The target was a NifB/NifX family molybdenum-iron cluster-binding protein from Cyanobacteriota.

Target sequence: MKIAVPVASNEGLNALLGDSFGRSDYFAIIELENTSLEFIANPARQENSGAGIKAVQAVAEAGVEAIVVPRLGAKAIAALKDAGITAFECSGTHLERAIEAFRAGELSEFSPEGCGHKH

Starting minibinder sequence: SPQTERDLERLRELLARIKATGDKGDQAEFAALLDRALARAPDDDQFRILRINFKRTLRDVAARERAQ

All structures and effects were computed rather than measured, with each effect resting on a structure prediction model's score for the interface.

The first variant, R12Y/L50N/I52L, ranked far lower than the starting design, which remained the incumbent. In that design, R12 on binder helix 1 formed a salt bridge with target D82. On helix 3, L50 rested against the same aspartate and I52 against target A60 and E61. The variant could not be placed reliably on the target. Removing a positive charge and a nonpolar neighbor from around D82 may have been costly, but the effects of the three edits could not be separated.

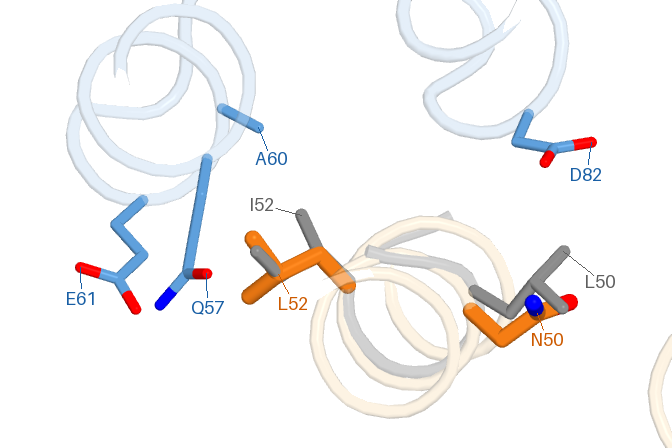
Binder edits I52L and L50N, overlaid on the earlier pose, with old side chains in gray, new ones in orange and target Q57, A60, E61 and D82 in blue. In every panel, a dashed line is a polar contact in that particular model; the description keeps to bonds found in a majority of the models.

With I49K/R56Y, the predicted effect was strongly negative. Both positions lay on helix 3, where I49 had nestled among target V56, Q57, D82 and A83, and R56 had hydrogen-bonded to the target backbone at V64, A83 and G84. No dependable binding mode emerged. Lysine would bring a charge into a partly nonpolar site, and tyrosine cannot donate several hydrogen bonds as arginine can, so either edit could have contributed.

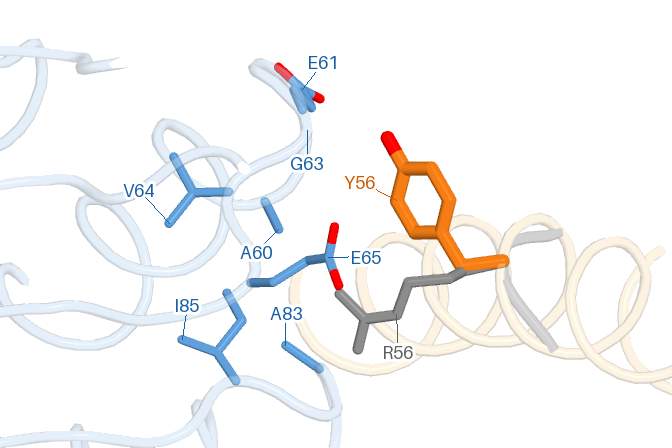
Binder edit R56Y, overlaid on the earlier pose, with target residues including V64, E65, A83 and I85.

The variant R12N/R48N came out far behind in the prediction, and its position on the target was uncertain. Binder R48, on helix 3, had only grazed target Q57, whereas R12 had paired with target D82. Because asparagine is short and neutral, loss of that salt bridge seemed the likelier cause, although neither edit was tested alone.

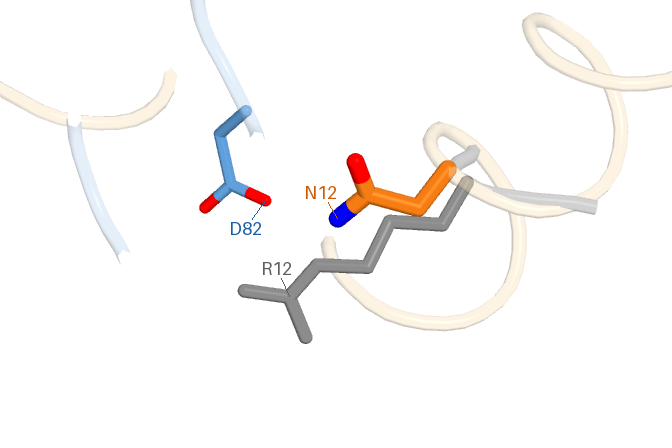
Binder edit R12N beside target D82.

The single edit N53F was far inferior by the score. From helix 3, the asparagine had donated a hydrogen bond to the backbone of target D82 while lying against D82 and A83. With phenylalanine, the model found no convincing arrangement of the complex. The ring offers no hydrogen-bond donor and needs much more room, suggesting that this close approach to the target backbone suited a compact polar group.

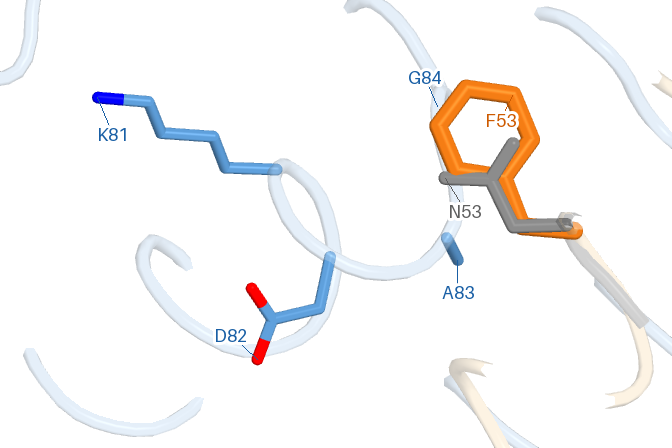
Binder edit N53F with target K81, D82, A83 and G84.

Next came Q46L, which ranked higher than the incumbent. The glutamine on helix 3 had made no consistent contact with the target, but leucine reached target I53 and A79. Both have nonpolar side chains, so the gain probably came from covering a hydrophobic patch next to the existing interface. An unused position had become a contact, and this variant became the incumbent.

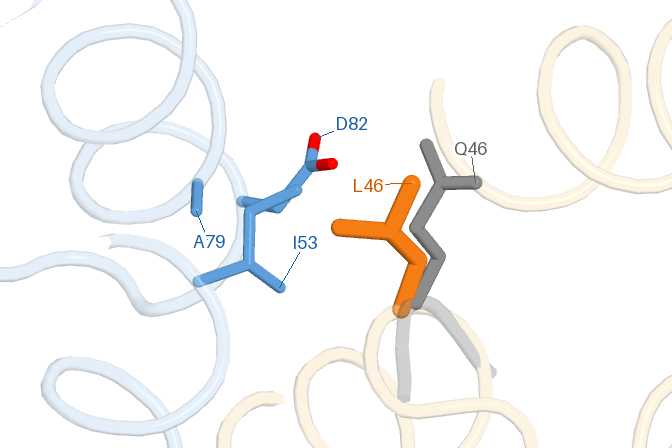
Binder edit Q46L with target I53, A79 and D82.

On that background, D45K/L46E/I49V ranked far lower and yielded no trustworthy pose. Binder D45, on helix 3, had touched target I53 and formed a salt bridge with target K54, so lysine there would put like charges together. Glutamate at binder position 46 would set a charge against the newly covered hydrophobic patch, and valine would fill less of the space held by I49. Any of these could have mattered.

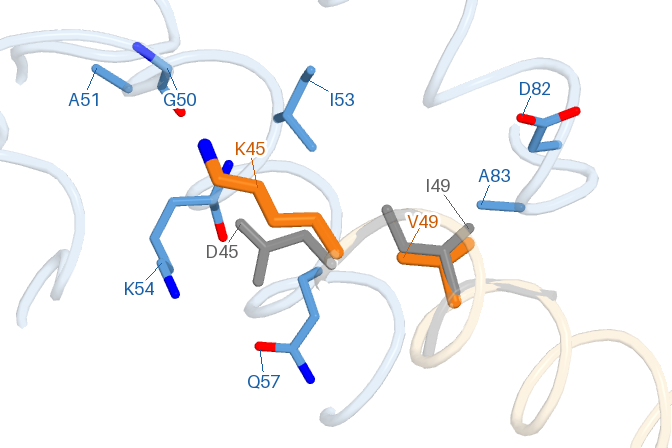
Binder edits I49V and D45K, overlaid on the earlier pose, with target residues including I53, K54, Q57 and D82.

The predicted effect of R12V/L50D/N53G was large and negative. All three original residues had converged on target D82, through a salt bridge, side-chain packing and a hydrogen bond to its backbone, respectively. The variant could not be docked with confidence. Plausibly, it stripped D82 of its polar partners while placing a repelling carboxylate nearby, and glycine may also have weakened helix 3.

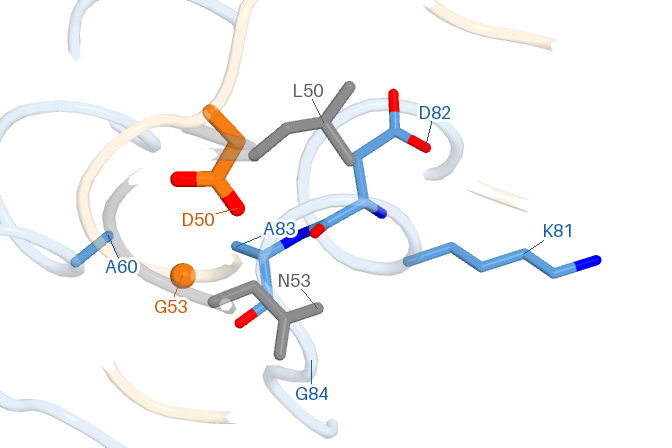
Binder edits N53G and L50D, overlaid on the earlier pose, with target A60, K81, D82, A83 and G84.

The pair L34V/D44E came out ahead in the prediction. Neither position 34 in binder helix 2 nor position 44 in a loop kept a steady contact with the target, before or after. Elsewhere, binder R48 now settled against target Q57. A small adjustment in the seating of helix 3 was conceivable, but the contacts did not establish why the edits helped. Both were carried forward with Q46L.

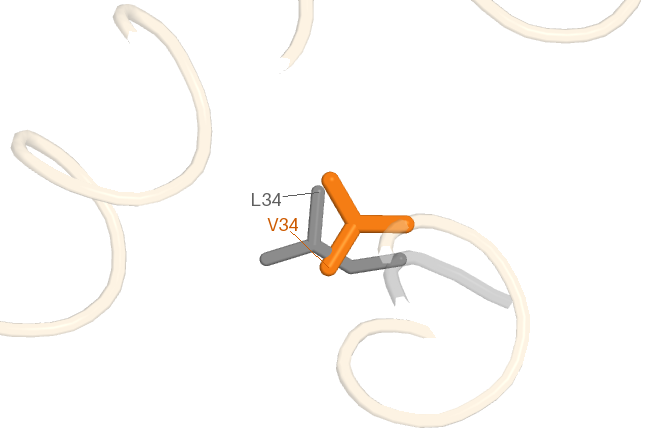
Binder edit L34V, with no target residue near enough to be drawn.

The variant D45A/F47L/R56Y ranked about level with the incumbent, which was retained. The binder, however, adopted a different pose. Its A45 touched target L13, where D45 had engaged target I53 and K54. Its Y56 hydrogen-bonded to target E100 and lay against E100, R103 and A104, replacing the arginine's bonds to the target backbone at A83 and G84. Binder position 47, on helix 3, made no lasting contact in either pose. The similar rank therefore said little about whether the original site tolerated these edits.

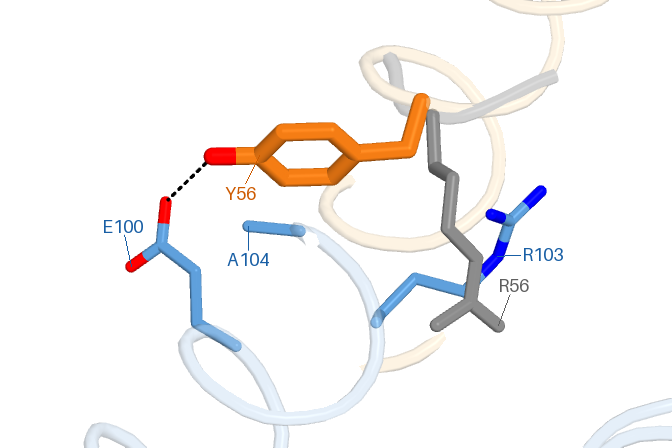
Binder edit R56Y, with the old binder overlaid on the new pose beside target E100, R103 and A104.

For L58A, the predicted effect was essentially neutral, and the edit was not kept. Although this position belonged to helix 3, neither leucine nor alanine engaged the target consistently. Shortening the side chain apparently removed nothing on which the interface depended.

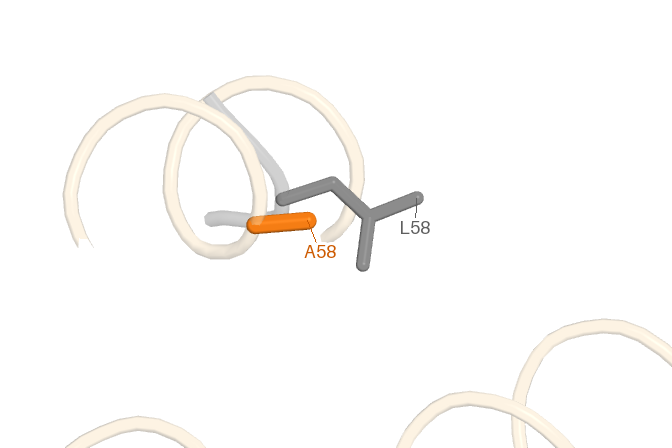
Binder edit L58A, with no target residue within drawing range.

The combination L46Y/R56I was far inferior by the score and left the binder without a reliable placement. In the incumbent, L46 had leaned on target A79, and R56 had bonded to the backbone of target A83 and G84. An isoleucine side chain cannot make those hydrogen bonds, and tyrosine may have been too bulky for the leucine's site. Their separate shares remained unknown.

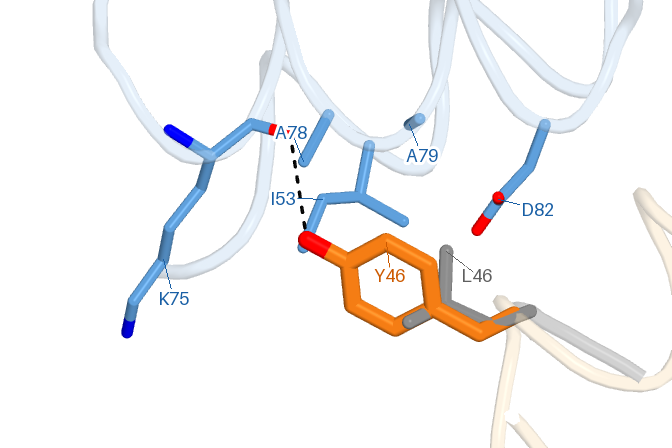
Binder edit L46Y with target I53, K75, A78, A79 and D82.

On its own, I49Y ranked far lower. Tyrosine kept the isoleucine's contacts with target V56, Q57, D82 and A83, reached A79 and hydrogen-bonded to the backbone of target I53. Binder R56 also gained contact with target E65. However, binder D45 lost its packing and salt bridge with target K54, and binder R48 came away from target Q57. The large ring may have forced the neighboring part of the helix out of position, at a cost that the added contacts did not repay.

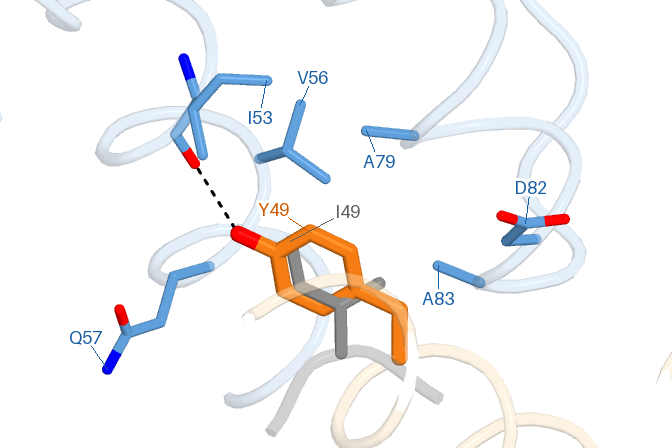
Binder edit I49Y among target I53, V56, Q57, A79, D82 and A83.

The variant R48Q/I49V came out behind the incumbent. Glutamine only brushed target Q57, against which the arginine had packed. Valine touched the same target residues as isoleucine but, being one carbon smaller, probably filled the site less fully. Looser packing at either position could have explained the decline.

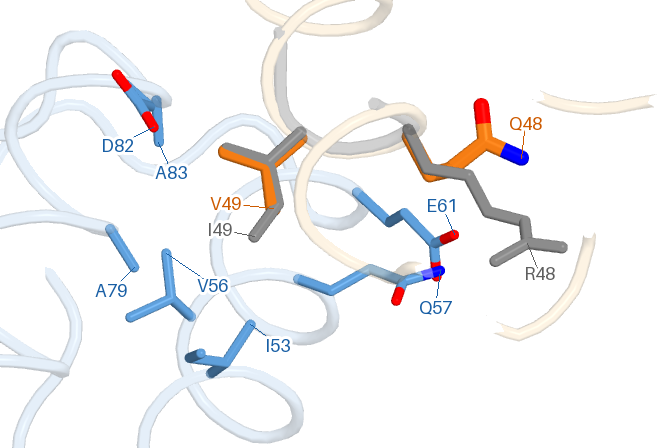
Binder edits I49V and R48Q with target residues including V56, Q57, E61, D82 and A83.

With L46F/I49Q/L50V, the predicted effect was strongly negative, and no credible pose was found. The original aliphatic side chains had together covered target V56, Q57, A79, D82 and A83. The edits made one bulkier, one polar and one shorter, which probably spoiled the fit of this nonpolar face, though no single edit could be blamed.

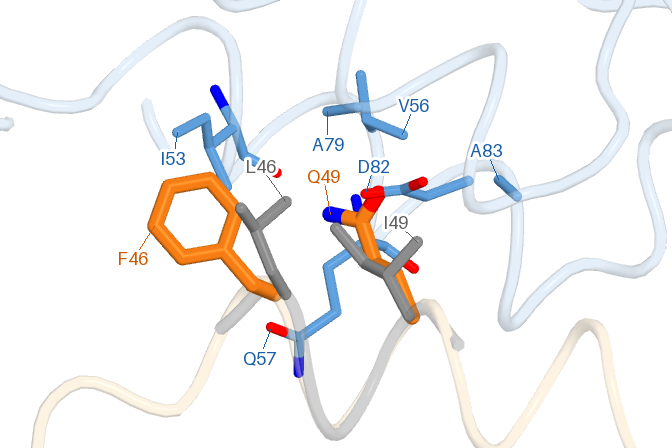
Binder edits I49Q and L46F, overlaid on the earlier pose, with target I53, V56, Q57, A79, D82 and A83.

The edit L46I was inferior by the score. Isoleucine retained the contact with target A79 and added one with target I53, while binder D45 lost its contact with I53. This exchange did not clearly explain the result. Since the two side chains are isomers, shape was a likelier cause than size: isoleucine branches closer to the backbone and is somewhat less favorable in a helix.

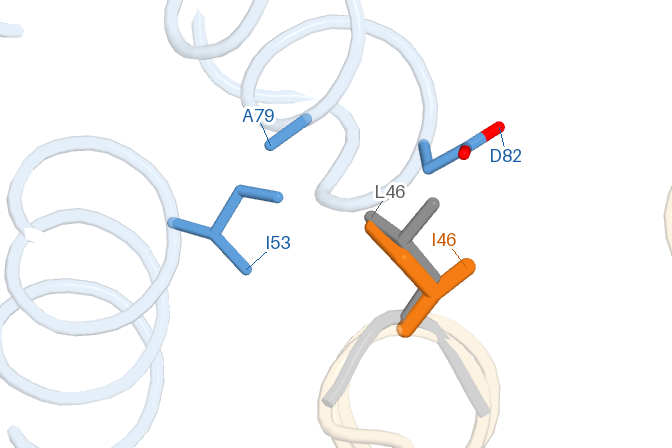
Binder edit L46I with target I53, A79 and D82.

The variant D45S/I52V/K55E ranked higher and became the incumbent. Binder S45 gave up the aspartate's contacts with target I53 and K54, including the salt bridge, and instead touched and hydrogen-bonded to target Q57. Farther along helix 3, V52 still met target A60 and E61, and position 55 still had no steady partner. Elsewhere, binder R48 gained a salt bridge with target E61, while binder L46 and R12 added packing against target I53 and D82, respectively. The smaller side chains may have let the helix settle more favorably, but the credit belonged to the edits as a group.

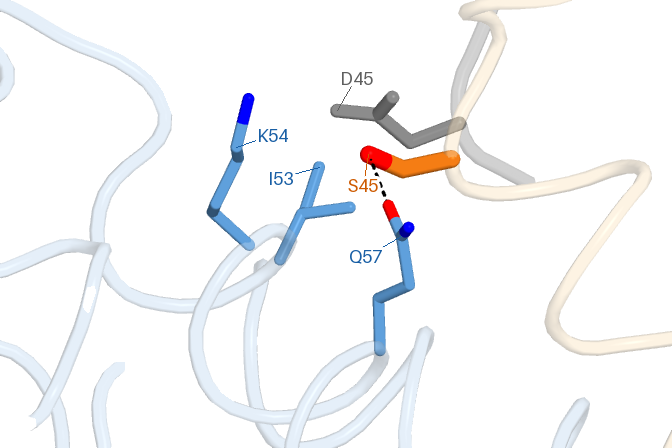
Binder edit D45S with target I53, K54 and Q57.

This was the best design overall. It carried L34V/D44E/D45S/Q46L/I52V/K55E, ranked far higher than the start and had a confidently predicted interface.

Final sequence: SPQTERDLERLRELLARIKATGDKGDQAEFAALVDRALARAPDESLFRILRVNFERTLRDVAARERAQ

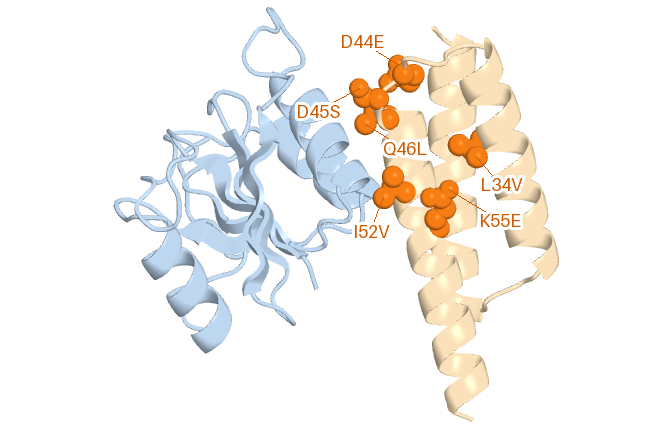
The final complex, with the target in pale blue, the binder in pale orange and side chains that differ from the start as orange spheres.

Against this target, the predictions favored a helix with an aliphatic center and polar contacts around it. Leucine at binder position 46 covered target I53 and A79 and outranked both glutamine and isoleucine. Isoleucine at 49 fitted among target V56, Q57, D82 and A83 and far outranked tyrosine. Binder L50 and V52 extended this face over target D82, A60 and E61.

Among the polar contacts, the clearest preference was for binder N53, a compact donor to the backbone of target D82. The best design also used arginine at 12 for the charge of target D82, arginine at 56 for the backbone of target G84, arginine at 48 for target Q57 and E61, and serine at 45 for target Q57, although these positions were edited only in combinations. The salt bridge to target K54 was dispensable. The predictions argued against aromatic rings at binder positions 49 and 53 and, less directly, against bulk at 46, charged or polar residues at 46, 49 and 50, and removal of R12.